Client: The target is an MmcQ-like protein from Alistipes indistinctus, with this sequence: MDILELREYCLALPLAEETTPFDEMTLVYKVAGKMFLLTDMADFRWINVKCDPDRAVELRDRYAEVKEGYHMNKRHWNTVDMAGNLPEPLIREWILDSYRLVVNSLPRAKRETLLRLLEEDKT

The starting binder is a nanobody, numbered sequentially along its chain: QVQLQESGGGLVQPGGSLRLSCAASGFTSRILGERWYRQAPGEEREFVAFIIVRNGRTNYADSVKGRFTISRDNGKNTLYLQMNSLKPEDTAVYFCVAMTLRGKDSWGQGTQVTVSS

Here is the predicted structure of the unmutated complex.
């Protein structure tokens, strides 16, 4: 998966926003003001994604490319090595899981609106 | 919206050089970075080089490191790819791509580079 494919996928998620809040090299993807993915635009070798804490431990045990969140809360974030041999569909699944975790944490009205929009993209 | 126009492709012998250009027009102030990609017939698109507009930081594919140089003239909004020590394996259509903040990536139409003995 190349950074242009990543950007296309993330920006296609309902109301996803791309920002550079820390510096001009770190791309941060947010929904409703909350982060769901971070990466380095200049040297695209990793992504940070939000993950359920128990699932995060399982993924780190199962995949050599998955490590504790780099500069993020290690309980809720994984770092995924993009230079490894992970299947692209699996990486896309983990990005979507991160987006859904953030959406599910939102107040009901926003949560329901975003989940509806996400289902509409499947038709 | 950003429009991109590539130029400078052509036929060259192995060991030769070419300089590709990519002129950007439209809403260019939102460009974060620009990339060169290439695609040979029957192959997937391959990353070649990247430059961040604001700080000039670059990155290259391993296959072109030491031979290709990406640069940008910010005053002209023009991206360059200097290609030296060209090999037959470098034969492809070369595309420039502009990454715009909060926008879709903009692609040029491509320029053919052919390296043949």
């Amino acid at each position: 998966m190349d950074i242009l494919e990543l950007r296309e996928y993330c920006l296609a998620l309902p109301l996803a926003e791309e920002t550079t809040p820390f510096d001009e090299m770190t791309l941060v993807y947010k929904v409703a003001g909350k982060m769901f993915l971070l990466t380095d635009m200049a040297d695209f070798r990793w992504i940070n994604v939000k993950c359920d804490p128990d699932r995060a431990v399982e993924l780190r045990d199962r995949y050599a490319e998955v490590k504790e969140g780099y500069h993020m809360n290690k309980r809720h974030w994984n770092t995924v090595d993009m230079a490894g041999n992970l299947p692209e569909p699996l990486i896309r699944e983990w990005i979507l899981d991160s987006y859904r975790l953030v959406v599910n944490s939102l107040p009901r009205a926003k949560r329901e609106t975003l989940l509806r929009l996400l289902e509409e993209d499947k038709t | 919206q950003v429009q991109l126009q590539e130029s400078g492709g052509g036929l060259v012998q192995p060991g030769g050089s070419l300089r590709l250009s990519c002129a950007a027009s439209g809403f260019t102030s939102r460009i974060l970075g620009e990339r060169w990609y290439r695609q040979a017939p029957g192959e997937e698109r391959e990353f070649v080089a990247f430059i961040i507009v604001r700080n000039g930081r670059t990155n290259y594919a391993d296959s072109v490191k030491g031979r290709f140089t990406i640069s940008r003239d910010n005053g002209k909004n023009t991206l360059y790819l200097q290609m030296n020590s060209l090999k037959p394996e470098d034969t492809a259509v070369y595309f420039c791509v502009a990454m715009t903040l909060r926008g879709k990536d903009s692609w040029g139409q491509g320029t053919q580079v052919t390296v043949s003995s």

How does it sit?

Consultant: Its Tyr37, Val97, Met99 and Trp107 gather around the target's helical Leu4, while CDR3 runs past Arg7 to Glu18 on a strand. CDR2 covers the target loops bearing Glu24, Met25, Met41 and Ala42. All structures and binding effects here are computed, not measured.

Client: Take F50W+M99P. The binder's Phe50 rests on the target's Met41 and Ala42, and Met99 on Leu4, Arg7 and Met41.

Consultant: The pair is predicted to destabilize the complex greatly, leaving no reliable pose. Proline may distort CDR3 and remove central packing, though tryptophan could contribute.

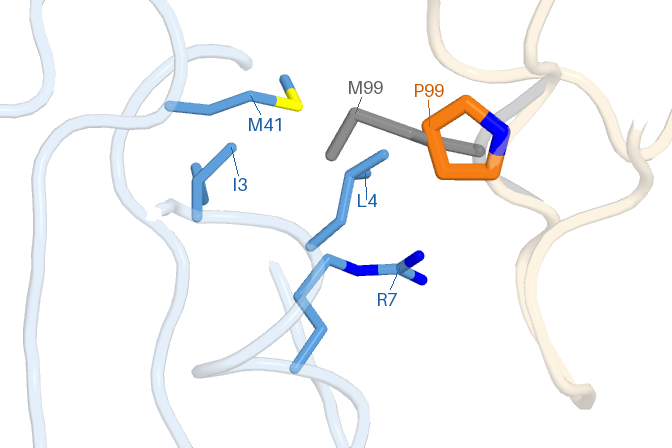
M99P overlaid on the earlier pose near target Ile3, Leu4, Arg7 and Met41, with old side chains gray, new ones orange and target residues blue. Throughout, dashed lines are the polar contacts of just the one model drawn; a bond that most other predictions lack is treated as absent in the text.

Client: And L32D+L101Q+R102T? Leu32 in CDR1 touches the target's Met41, Leu101 lies against Glu18, and Arg102's backbone hydrogen-bonds to Glu18.

Consultant: Expect these to hurt badly; the binder has no dependable placement. Making both leucines polar probably sacrifices useful nonpolar contact.

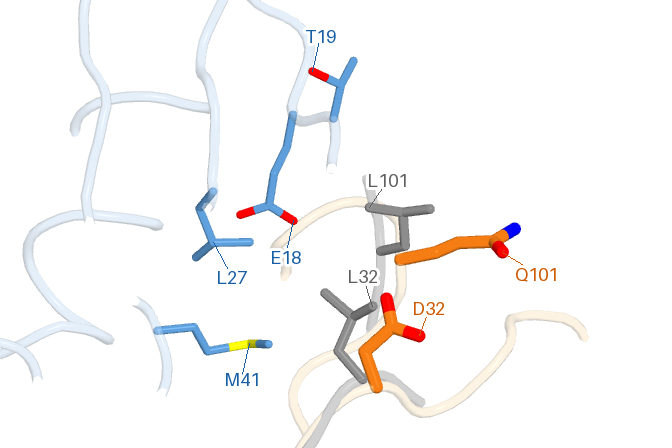
L32D and L101Q overlaid on the earlier pose near target Glu18, Thr19, Leu27 and Met41.

Client: L32H+V97A+L101I changes those leucines differently, along with Val97, which meets the target's Leu4.

Consultant: Strong destabilization is predicted, again without a trustworthy pose. Alanine may leave a gap beside Leu4, but the three effects cannot be separated.

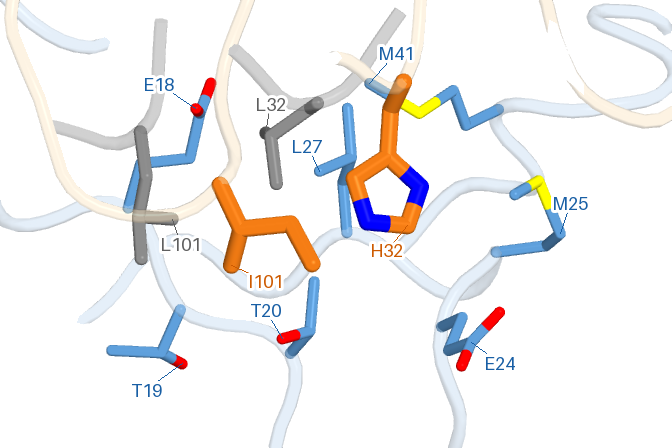
L32H and L101I near target Glu18, Thr20, Met25 and Met41.

Client: What about R30S+T100V+G103V? Arg30 has no lasting contact, Thr100's backbone bonds to the target's Arg7, and Gly103 grazes Arg7 and Leu11.

Consultant: This variant is predicted to stabilize the complex and becomes the best design so far. Val100 keeps its backbone hydrogen bond to Arg7 and Val103 adds one. Ser30 stays uninvolved, and the binder's Tyr37 stops packing on Asp2. The valines may favor an extended loop shape suited to Arg7.

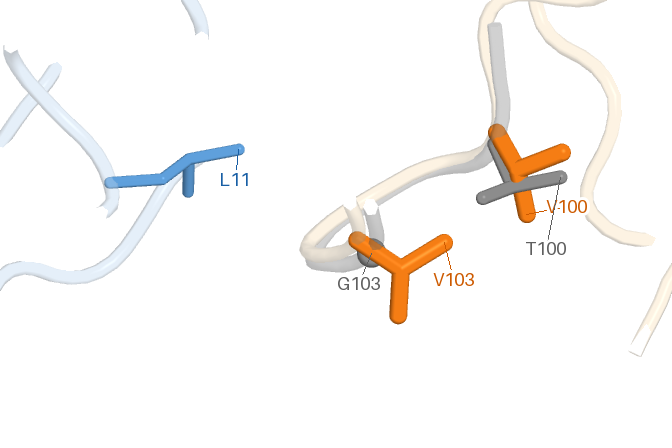
T100V and G103V beside target Leu11.

Client: On that design, consider N59T+D105Y. Asn59 now only brushes the target's Ala42 and Asp43, while Asp105 touches Leu4 and forms a salt bridge with Arg7.

Consultant: It is expected to hurt. Thr59 hydrogen-bonds to Ala42's backbone and Tyr105 lies on Leu4 and Arg7, but the salt bridge disappears. The binder's Met99 loses both those target residues and Arg35 loses Leu4, suggesting the ring crowds its neighbors.

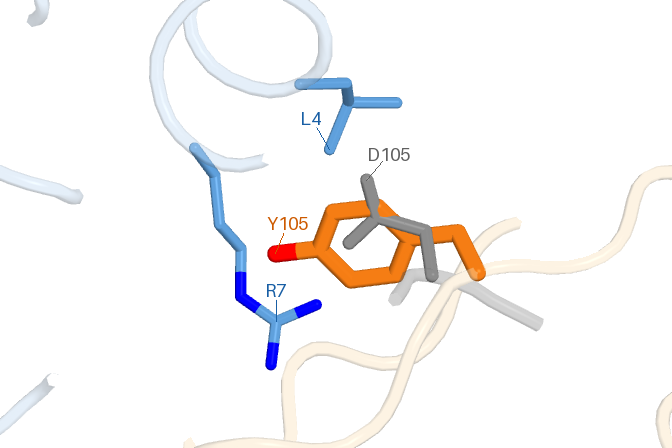
D105Y beside target Leu4 and Arg7.

Client: How does F50E+L101D fare? Phe50 covers the target's Met41 and Ala42, and Leu101 contacts Glu18.

Consultant: It is predicted to destabilize the complex severely, with no credible pose. Carboxylates likely suit neither a nonpolar patch nor a place beside glutamate.

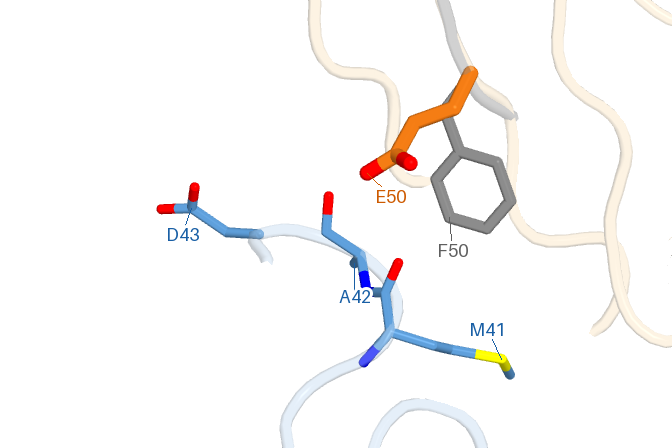
F50E overlaid on the earlier pose near target Met41, Ala42 and Asp43.

Client: And N59F+L101I, replacing the light touch on Ala42 and Asp43 and the leucine against Glu18?

Consultant: Together they are expected to hurt. Phe59 settles on the target's Ala42, but Ile101 only skims Arg7, Glu18, Thr19 and Thr20. Branching nearer the backbone may fit less well there.

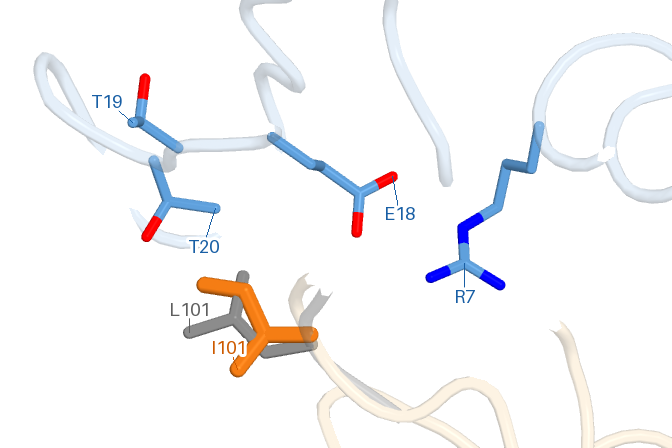
L101I among target Arg7, Glu18, Thr19 and Thr20.

Client: What of R102N alone? Arg102 now packs and forms a salt bridge with the target's Glu17, and its backbone bonds to Glu18.

Consultant: The substitution is predicted to stabilize the complex, so it is carried forward. Asn102 contacts both glutamates, retains the backbone bond and adds a hydrogen bond to Glu18's backbone. The binder's Tyr37 also regains Asp2. A short amide gripping the strand apparently outweighs the salt bridge.

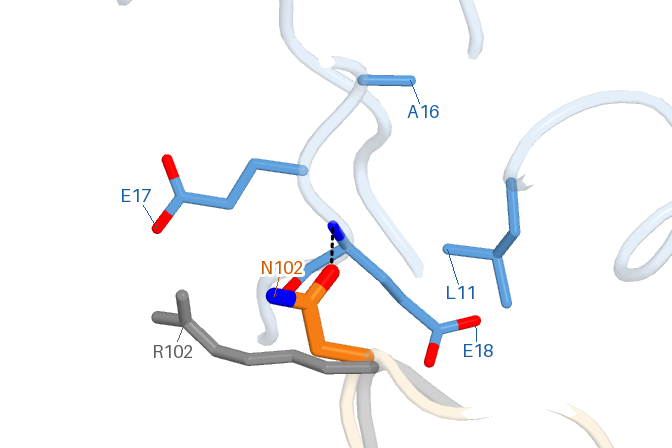
R102N near target Leu11, Ala16, Glu17 and Glu18.

Client: Consider V100S+N102R+V103G. Both valines bond through their backbones to the target's Arg7, and Asn102 holds Glu17 and Glu18.

Consultant: This is expected to hurt considerably. Ser100 keeps its bond, but Gly103 merely brushes Arg7 and Leu11, and Arg102 lacks the added bond to Glu18's backbone. Undoing earlier gains, perhaps with a floppier loop, plausibly explains it.

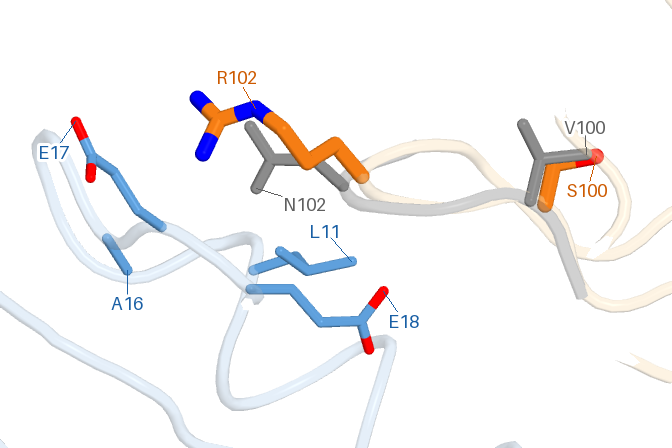
N102R and V100S near target Leu11, Ala16, Glu17 and Glu18.

Client: And N59T+N102P? Asn59 currently hydrogen-bonds to the backbone of the target's Ala42, and Asn102 to Glu18.

Consultant: The prediction is major destabilization, with no reliable pose. Proline has neither a backbone NH nor a side-chain amide, so it probably breaks the pairing with Glu18.

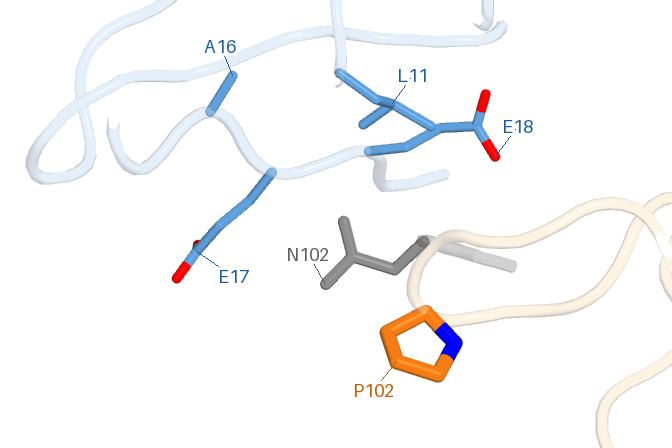
N102P near target Leu11, Ala16, Glu17 and Glu18.

Client: F50W+N102D alters the ring on the target's Met41 and Ala42 and the amide at Glu17 and Glu18. What happens?

Consultant: The variant is expected to hurt. Asp102 preserves asparagine's contacts but puts negative charge beside the glutamates. Trp50 packs on Ala42 and bonds to its backbone, yet leaves Met41. The binder's Asn59 loses its bond, Ile52 trades Met25 for Met41, and Tyr37 stops packing on Asp2. Repulsion or bulk could be responsible.

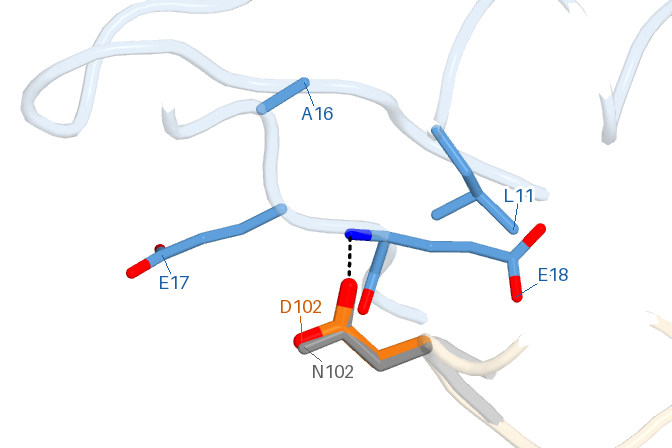
N102D near target Leu11, Ala16, Glu17 and Glu18.

Client: In CDR1, what about L32M+R35W? Leu32 leans on the target's Met41, while Arg35 makes only faint contact with Ile3, Leu4 and Met41.

Consultant: These are predicted to destabilize the complex sharply. Trp35 packs on Ile3 and Leu4, but Met32 hardly reaches Met41. The binder's Met99 exchanges Leu4 for Leu27, and Ile52 loses Ala42 as Asn59 packs there. The large ring may displace better packing.

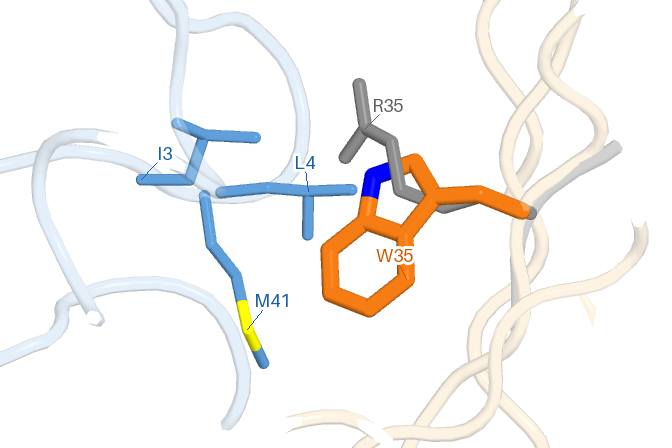
R35W beside target Ile3, Leu4 and Met41.

Client: And R54V? Arg54 in CDR2 lies against the target's Glu24 and forms a salt bridge with it.

Consultant: That substitution is expected to hurt. Valine still touches Glu24, so the lost positive charge or reach is the likely cost.

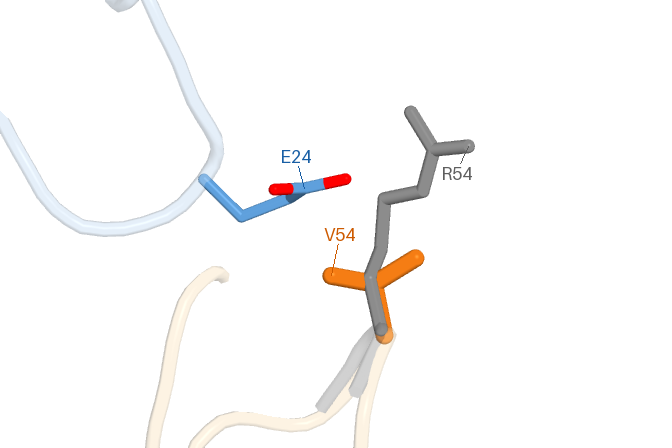
R54V beside target Glu24.

Client: R54N+M99E replaces that same arginine, plus the methionine on the target's Leu4, Arg7 and Met41.

Consultant: It is predicted to destabilize the complex greatly, and no convincing pose emerges. It probably buries a charge among nonpolar residues while removing a favorable one beside Glu24.

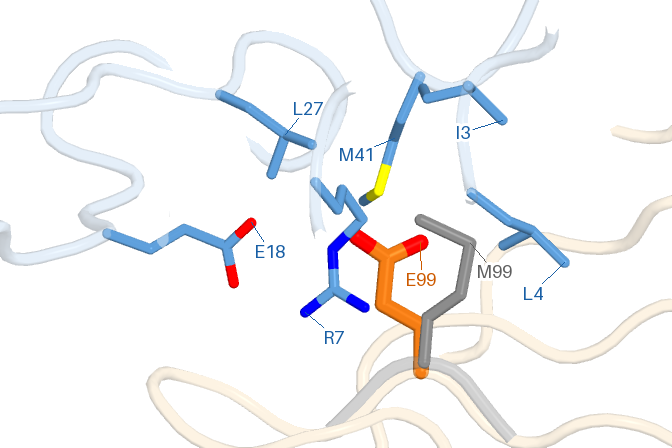
M99E overlaid on the earlier pose near target Leu4, Arg7, Leu27 and Met41.

Client: What about R54K+D105S? The old residues form salt bridges with the target's Glu24 and Arg7, respectively.

Consultant: The pair is expected to help, giving the best design so far. Lys54 packs on Glu24 without a salt bridge, though it remains positive. Ser105 hydrogen-bonds to Arg7, and the binder's Asn102 stops touching Glu17. These contacts do not clearly explain the gain, and neither substitution can take sole credit.

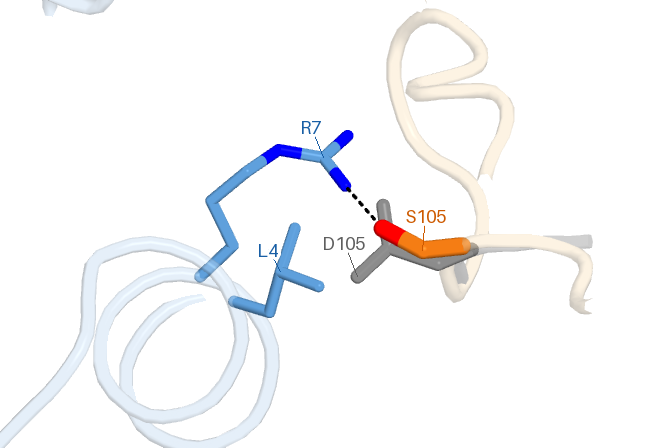
D105S beside target Leu4 and Arg7.

Client: From there, R35Q+V100I+L101W? Arg35 now touches the target's Ile3 and bonds to Met41's backbone, Val100's backbone bonds to Arg7, and Leu101 rests on Glu18.

Consultant: Expect this to hurt substantially. Ile100 keeps its bond, but Gln35 contacts only Leu4, and Trp101 moves onto Thr19 and Thr20. The binder's Asn102 stops packing on Glu18 and Ile52 on Glu24, despite new packing by Asn59 and Lys104. Glutamine may be too short, and tryptophan too large.

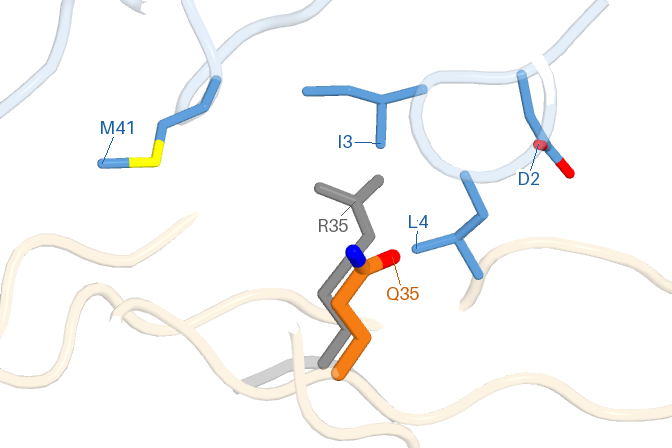
R35Q near target Asp2, Ile3, Leu4 and Met41.

Client: Which design is best overall?

Consultant: The one carrying R30S+R54K+T100V+R102N+G103V+D105S, predicted to form a far more stable complex than the start, with a confidently modelled interface: QVQLQESGGGLVQPGGSLRLSCAASGFTSSILGERWYRQAPGEEREFVAFIIVKNGRTNYADSVKGRFTISRDNGKNTLYLQMNSLKPEDTAVYFCVAMVLNVKSSWGQGTQVTVSS

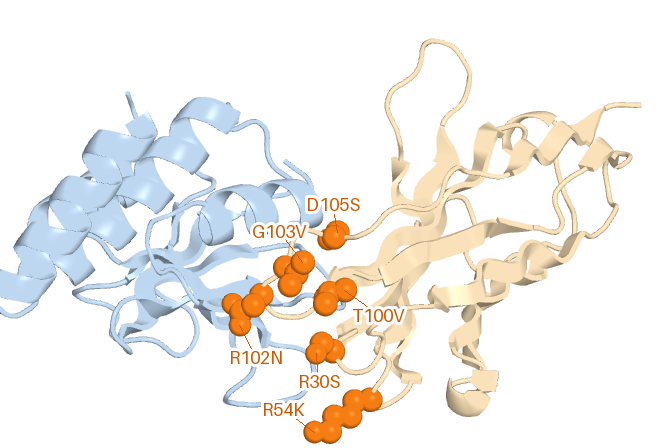
The final complex, with the target pale blue, the binder pale orange and side chains differing from the start as orange spheres.

Client: So what does this target want from a binder?

Consultant: The predictions favor close nonpolar packing: binder Tyr37, Val97, Met99 and Trp107 around the target's Leu4, Leu32 and Phe50 on Met41, and Ile52 on Met25 and Ala42. The binder's Arg35 and Asn59 add hydrogen bonds to the backbone of Met41 and Ala42.

In CDR3, they favor valines at 100 and 103 with backbones bonded to the target's Arg7, leucine at 101, and a short neutral amide at 102 against Glu18. Small polar Ser105 suits Arg7, and Lys104 pairs with Glu8. Binder position 54 appears to need a long, positive side chain beside Glu24.

They disfavor proline at 99 or 102, acids at 32, 50, 99, 101 or 102, and larger rings at 35, 50, 101 or 105. Those warnings come from combined substitutions, so each is tentative on its own.